Designing a minibinder for a Brevundimonas MarR family transcriptional regulator

Target sequence: MVKLTDTPQNSRNADPNAAVLKSMRRIAQAIEVRSREIARTSGLTIPQLIVMQSIRTLGQVTTQAVSREASMSPATVVAVMDKLEAKGLIERYRSEVDRRVVHTRLTPSGQAALGQAPGLLSRGFEDAFAALPPDRRDVLLDAMADLAEMMTAHMATPRTD

Starting binder: MSAEDELLEAFAAIFAELAERLRRRIRRSGGRRTREVDDEADYVLWYGDIAERLAERLRRRRR

Backbone model:
Amino acid sequence: MVKLTDTPQNSRNADPNAAVLKSMRRIAQAIEVRSREIARTSGLTIPQLIVMQSIRTLGQVTTQAVSREASMSPATVVAVMDKLEAKGLIERYRSEVDRRVVHTRLTPSGQAALGQAPGLLSRGFEDAFAALPPDRRDVLLDAMADLAEMMTAHMATPRTD
Amino acid sequence: MSAEDELLEAFAAIFAELAERLRRRIRRSGGRRTREVDDEADYVLWYGDIAERLAERLRRRRR
């Protein structure tokens, strides 16, 4: 069931920037609550899960490849990988093709831990999102992609002069 | 300042505030190395990356 009548349209129209920031603060708070549940059930942090998922998606990869896939700085990726390696969830090894190159992969324990970890989003969110009409889902996906691009992308500006 | 610039600045401030709140909690732990402190360090780095990326994009737009 969709709550179409509960939207605070009037406050959004009066100050749309304030409405966006209020929504972002509420999302950040929900992420903090979710992070505690993930830690409790899996012993992992959200950045750790993101890095592990990136390694699984890409296969046997370098730090630079993970940095791009996860949208994290190389320094952050290295710090997170150090913790994952200490937990025995990833391992580093030298490429057989070019031994100057260090690759990273999930260990069998890492594969198991990622497969058993709760999702980054709660079951309740996933169910509510799946219940939306497809048109409404597409609007939300487009809006979130636009906001994420505004917030996270290293966009080269076309103006260099 | 454009509306996009104002939004970028406000988002950067939100993530910078989140990171600073966690840094204060870590400092208040007095150097104790608990799992909670180790976990919070991941989020300090992650939120800091987001804040710096937004600030750099704003600096590029101002040039």

All structures and binding effects here are predictions from computer-built interfaces, not measurements.

Step 1. The starting binder is our first reference, the best design so far. What happens with valine in place of both Tyr43 and Leu54, on its second helix?

Prediction: The pair is very damaging. Tyr43 lay against target Ser35, Thr45, Ile46 and Pro47 and hydrogen-bonded to the Ile46 backbone, while Leu54 grazed target Met151. The variant has no reliable placement, possibly because valine lacks tyrosine's reach and hydroxyl.

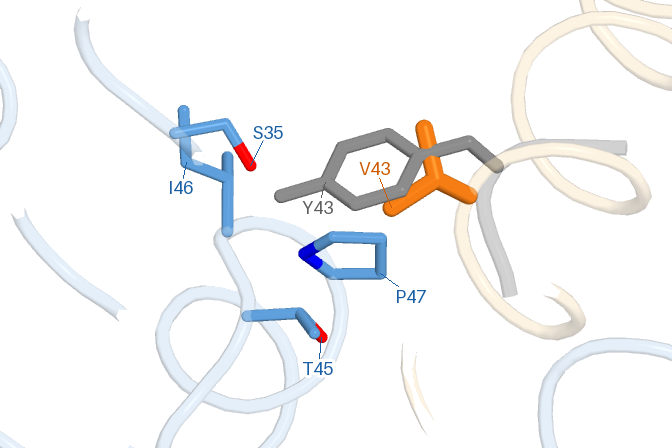
Valine in place of Tyr43 near target Ser35, Thr45, Ile46 and Pro47, with old side chains gray, new ones orange and target residues blue. Throughout, dashed lines are the polar contacts of just the one model drawn; a bond that most other predictions lack is treated as absent in the text.

Step 2. What about alanine in place of Phe11, on the first helix, and glutamate in place of Arg57, on the second?

Prediction: Together they are harmless, and the reference stays. Phe11 nestled against target Leu21, Met24 and Met151; alanine only brushes the first two. Position 57 moves from target Met155 to His154. Either both swaps matter little or they cancel.

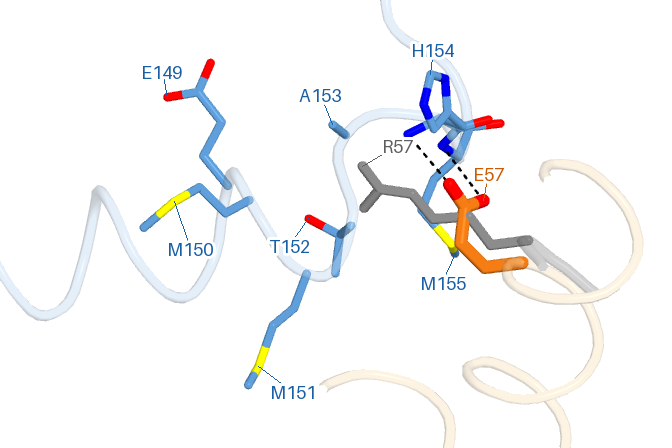
Glutamate in place of Arg57 beside target residues Glu149 to Met155.

Step 3. How does the binder fare with leucine in place of Phe15 and glutamine in place of Leu54?

Prediction: The modelled interface deteriorates. Position 15 has no lasting contact before or after, and polar glutamine gives up the light touch on target Met151. The binder shifts: its Arg53 settles against target Ser71, but its Phe11 leaves target Leu21, Met24 and Met151. These nonpolar residues may help position the helices.

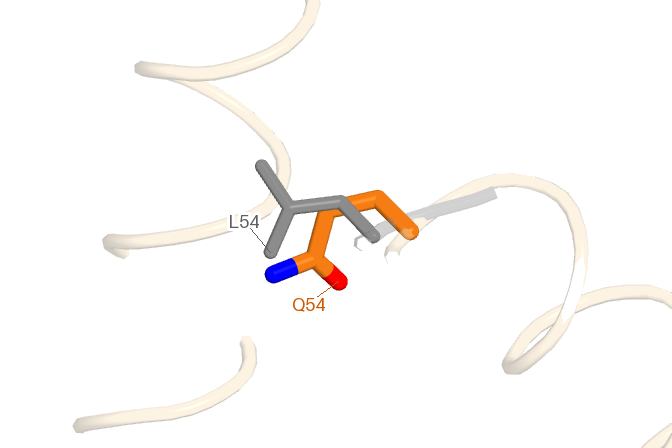
Glutamine in place of Leu54, with the old binder overlaid on the new pose and no target residue near enough to draw.

Step 4. What follows from threonine in place of Asp39 and methionine in place of Asp42, both on the second helix?

Prediction: This is computed to be highly unfavorable. Both aspartates touched target Thr45, and Asp42 also hydrogen-bonded to target Thr45 and Gln48 and formed a salt bridge with Lys83. The model finds no dependable binding position, perhaps because uncharged methionine cannot sustain that network.

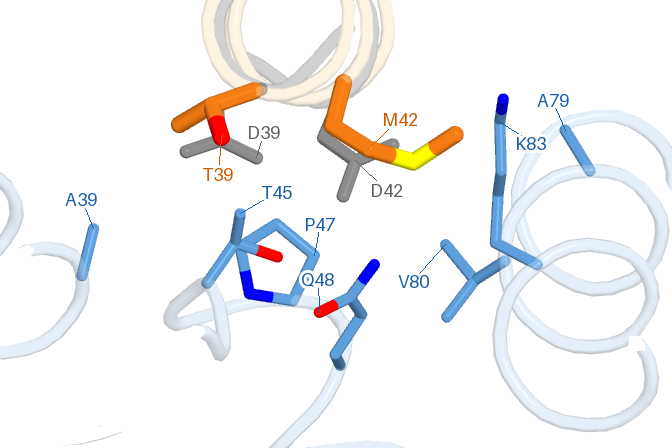
Threonine in place of Asp39 and methionine in place of Asp42, near target Thr45, Pro47, Gln48 and Lys83.

Step 5. What if glutamate stands in place of both Ala41 and Arg57?

Prediction: The modelled interface improves, making this the reference. Ala41 only skimmed target Lys83, whereas Glu41 forms a salt bridge with it. Binder Asp42 stops pressing against that lysine but keeps its own bridge. Position 57 again trades target Met155 for His154. The added charge pair plausibly helps, though neither swap is tested alone.

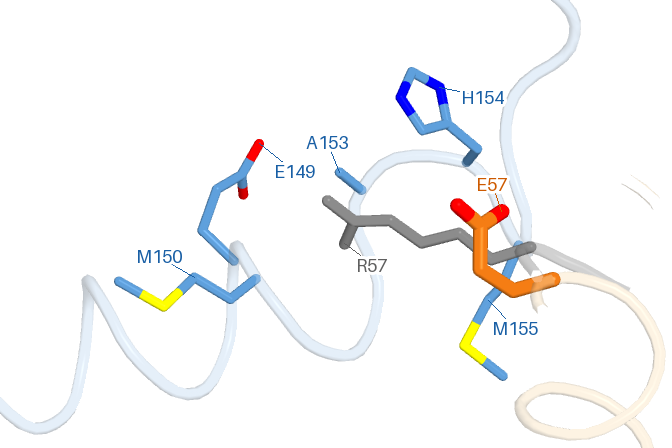
Glutamate in place of Arg57 near target Met150, Ala153, His154 and Met155.

Step 6. What comes of asparagine in place of Ala10 and tyrosine in place of Arg60?

Prediction: The design is predicted to bind more tightly and becomes the reference. Position 10 still rests on target Leu21. Position 60, late in the second helix, loses its hydrogen bond to target His154 but stays against it. A ring may suit histidine, but the contacts do not explain the gain.

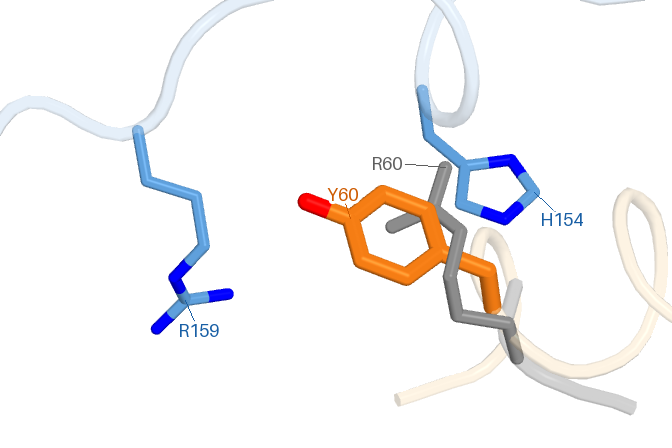
Tyrosine in place of Arg60 near target His154 and Arg159.

Step 7. How about methionine in place of Phe11 and leucine in place of Arg35?

Prediction: The combination is harmful. Met11 keeps target Leu21, Met24 and Met151 but loses Val20, and position 35 loses a faint touch on target Gly43. Since Ala11 was tolerated in step 2, the missing ring is an uncertain explanation.

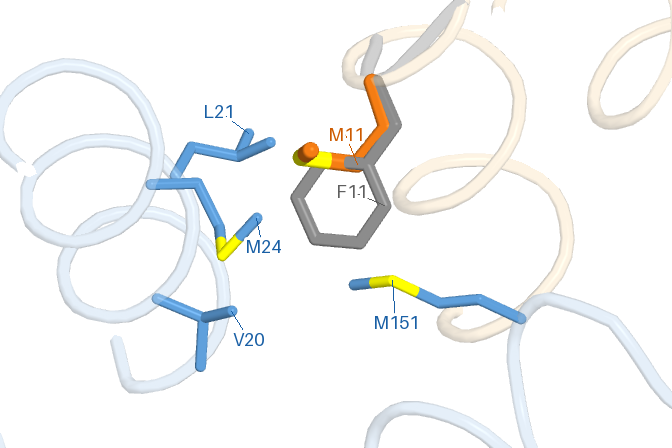
Methionine in place of Phe11 among target Val20, Leu21, Met24 and Met151.

Step 8. What is the effect of arginine in place of Glu17 and glutamate in place of Asp38?

Prediction: The swaps are tolerated, leaving the reference unchanged. Reversing the charge at 17 removes a salt bridge to target Arg25. Position 38 loses its salt bridge and side-chain contact with target Lys83 but keeps a backbone hydrogen bond. Both bridges appear dispensable.

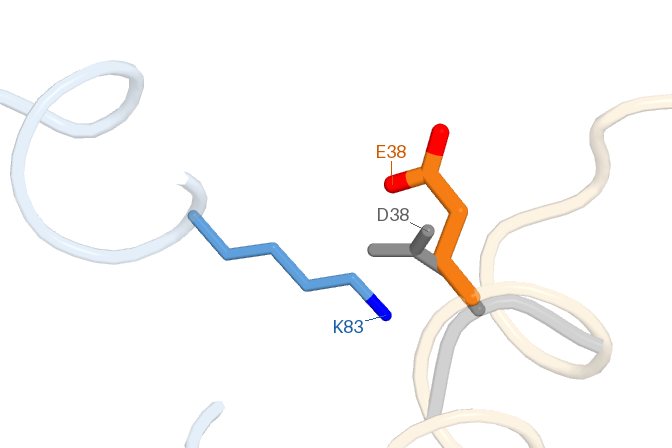
Glutamate in place of Asp38 beside target Lys83.

Step 9. What happens with serine in place of Arg35 and glutamate in place of Asp42?

Prediction: Binding is expected to be much weaker. Ser35 loses the slight contact with target Gly43. Glu42 keeps aspartate's hydrogen bonds and salt bridge, but leans on target Gln48 and Val80 instead of Pro47, and binder Glu41 loses its bridge to target Lys83. One extra carbon may upset this polar cluster.

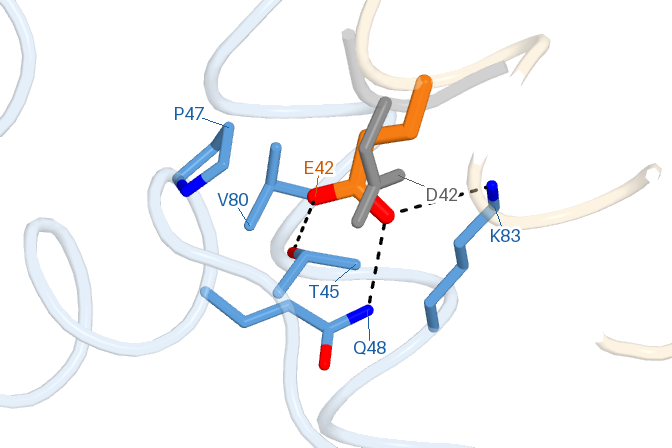
Glutamate in place of Asp42 among target Thr45, Pro47, Gln48, Val80 and Lys83.

Step 10. What about isoleucine in place of Leu45 and arginine in place of Glu57?

Prediction: The result is unfavorable. Ile45 adds target Ala79 to its contact with Thr76. Arg57 abandons the hydrogen bond to target His154 and lies on Met150 and Ala153. Elsewhere, binder Asp42 trades packing on target Pro47 for Lys83, and binder Arg53 loosens from target Ser71. Either swap could be responsible.

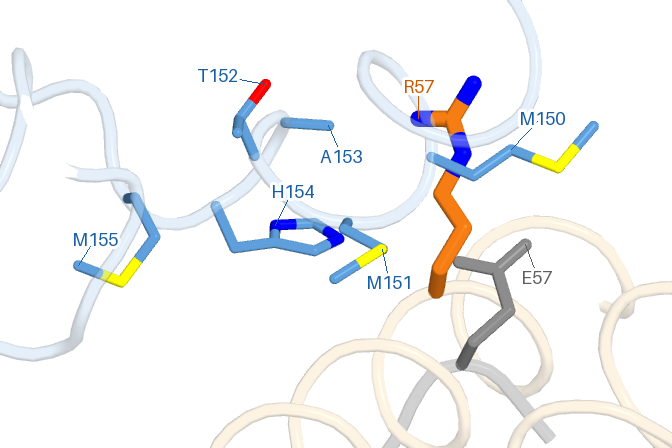
Arginine in place of Glu57 beside target residues Met150 to Met155.

Step 11. What do aspartate in place of Arg21 and glutamate in place of Asp42 do?

Prediction: The modelled interface deteriorates sharply. Position 21 loses its salt bridge to target Glu32, although binder Arg25 takes over. Glu42 repacks as in step 9, and the bridge from binder Glu41 to target Lys83 again disappears. Two large losses sharing Glu42 suggest that side-chain length matters here.

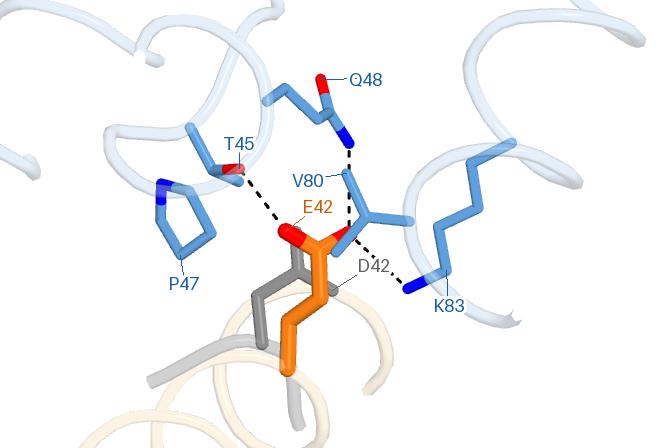
Glutamate in place of Asp42 near target Thr45, Pro47, Gln48, Val80 and Lys83.

Step 12. How does the first helix take tyrosine in place of Leu8 and aspartate in place of Ile14?

Prediction: The pair is severely damaging. Tyr8 keeps target Met151 and adds Leu21, but Asp14 hardly reaches target Arg25, which isoleucine lay against. Binder Phe11, Arg21 and Leu54 lose target Val20, Glu32 and Met151 respectively. Added bulk or added charge may unseat this largely nonpolar face.

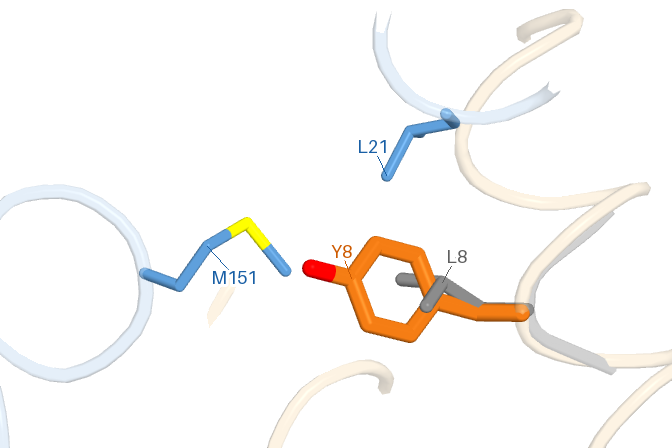
Tyrosine in place of Leu8 near target Leu21 and Met151, with the old binder overlaid on the new pose.

Step 13. What results from lysine in place of Arg35 and isoleucine in place of Tyr60?

Prediction: The changes are harmless, and the reference stands. Lys35 keeps the positive charge and sits closer against target Gly43. Ile60 touches target His154 as tyrosine did, so a ring seems unnecessary.

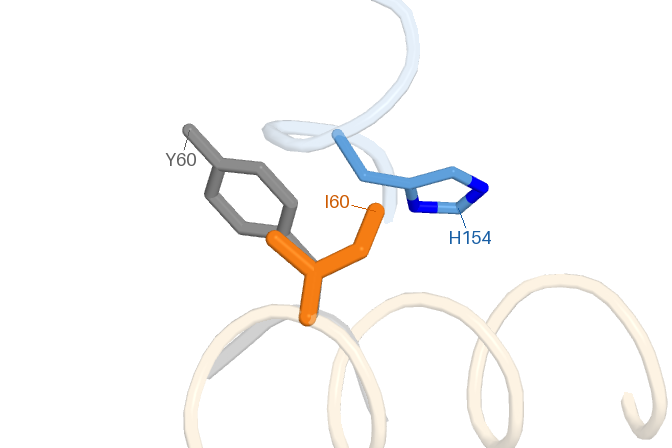
Isoleucine in place of Tyr60 beside target His154.

Step 14. What if we put arginine in place of Leu22 and alanine in place of Leu58?

Prediction: The pair is advantageous and gives a new reference. Neither leucine held a lasting target contact, nor does Ala58. Arg22, on the first helix, takes over the salt bridge to target Glu32 from binder Arg21 and hydrogen-bonds to target Ser35. Binder Ile14 and Phe15 now meet target Met24, and binder Leu7 meets target Asn17. The long, charged side chain may seat this helix better, though Ala58 could contribute.

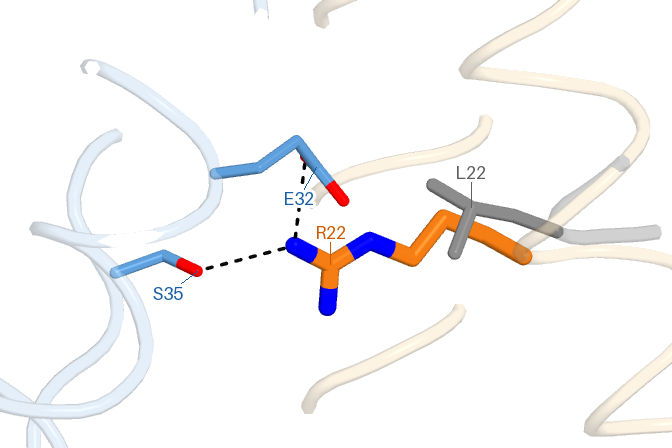
Arginine in place of Leu22 near target Glu32 and Ser35.

Step 15. What about tyrosine in place of Glu41 and glutamate in place of the terminal Arg63?

Prediction: The outcome is neutral, so neither is kept. Tyr41 gives up the salt bridge and merely grazes target Lys83, while position 63 loses a faint contact with target Arg159. Binder Arg25 pairs with target Glu32 but nears the like-charged target Arg36. The bridge from position 41 is apparently not essential.

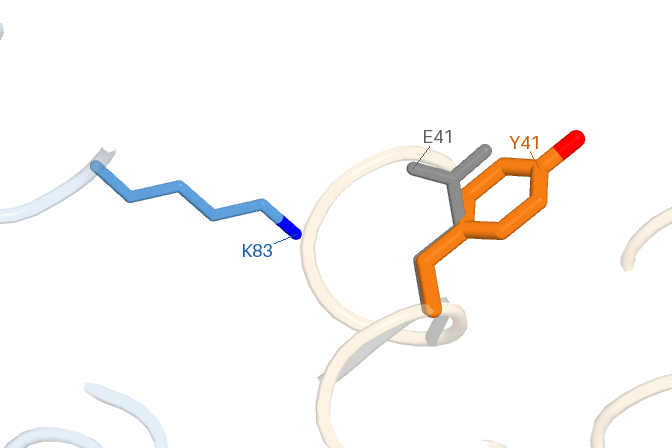
Tyrosine in place of Glu41 beside target Lys83.

Step 16. What happens with alanine in place of both Asp38 and Glu57?

Prediction: Both together are tolerated, without displacing the reference. Ala38 touches target Lys83 and keeps the backbone hydrogen bond, which needs no particular side chain. Ala57 still touches target His154 but loses the hydrogen bond to it, along with contacts to Met151 and Thr152. Neither acid seems required.

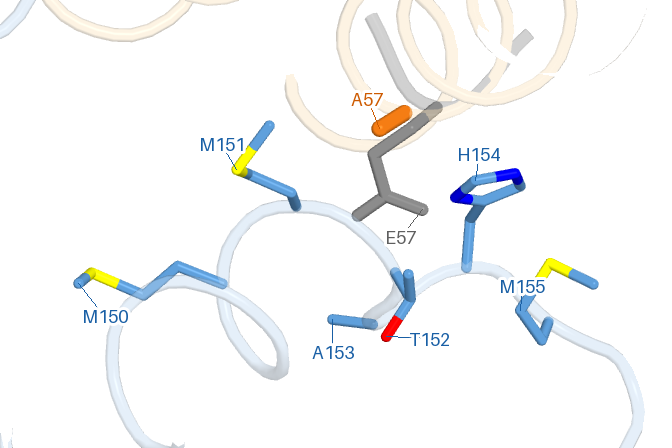
Alanine in place of Glu57 beside target residues Met150 to Met155.

Step 17. What comes of asparagine in place of Ala3 and glutamate in place of Arg61?

Prediction: Computed binding is about unchanged, and the reference remains. Position 3 brushes target Asn17 either way. Glu61 loses the hydrogen bond to the target Met150 backbone and only skims His154, while binder Leu7 gains target Val20. The helix ends seem permissive.

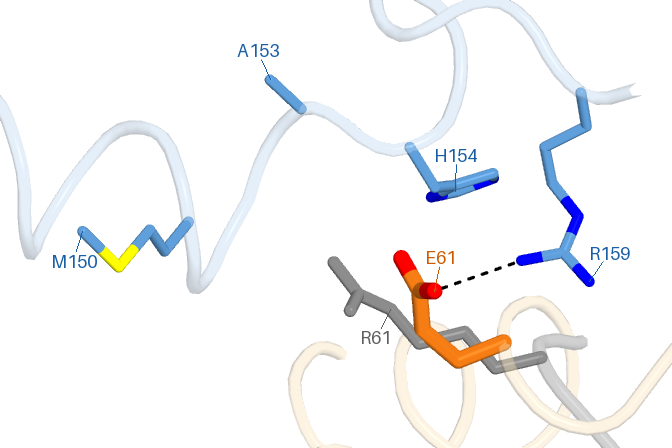
Glutamate in place of Arg61 near target Met150, Ala153, His154 and Arg159.

The best design comes from step 14 and is predicted to bind much more tightly than the start. It carries Asn10, Arg22, Glu41, Glu57, Ala58 and Tyr60.

Final binder: MSAEDELLENFAAIFAELAERRRRRIRRSGGRRTREVDDEEDYVLWYGDIAERLAEEARYRRR

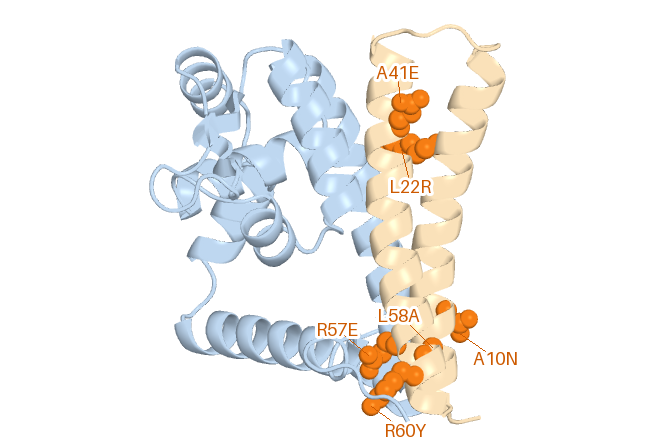
The final complex, with the target pale blue, the binder pale orange and the changed side chains as orange spheres.

Because the swaps come in pairs, preferences at single positions are inferences. On the binder's second helix, the predictions favor a short acid at 42 for target Thr45, Gln48 and Lys83, and tyrosine at 43 for target Ile46 and Pro47. Binder Trp46, against target Ile46, Ile50 and Met72, and binder Asp49, bonded to target Ser73 and Thr76, also carry the interface but are never varied.

The predictions further favor nonpolar side chains at binder positions 8, 11, 14, 15 and 54, facing target Leu21, Met24 and Met151, and arginine at 22 for target Glu32 and Ser35. Binder positions 38, 41, 57 and 60 allow more variety. They argue against lengthening Asp42 or removing its charge, shrinking Tyr43, putting polar groups at 14 or 54, and, more tentatively, losing the positive charge at 35.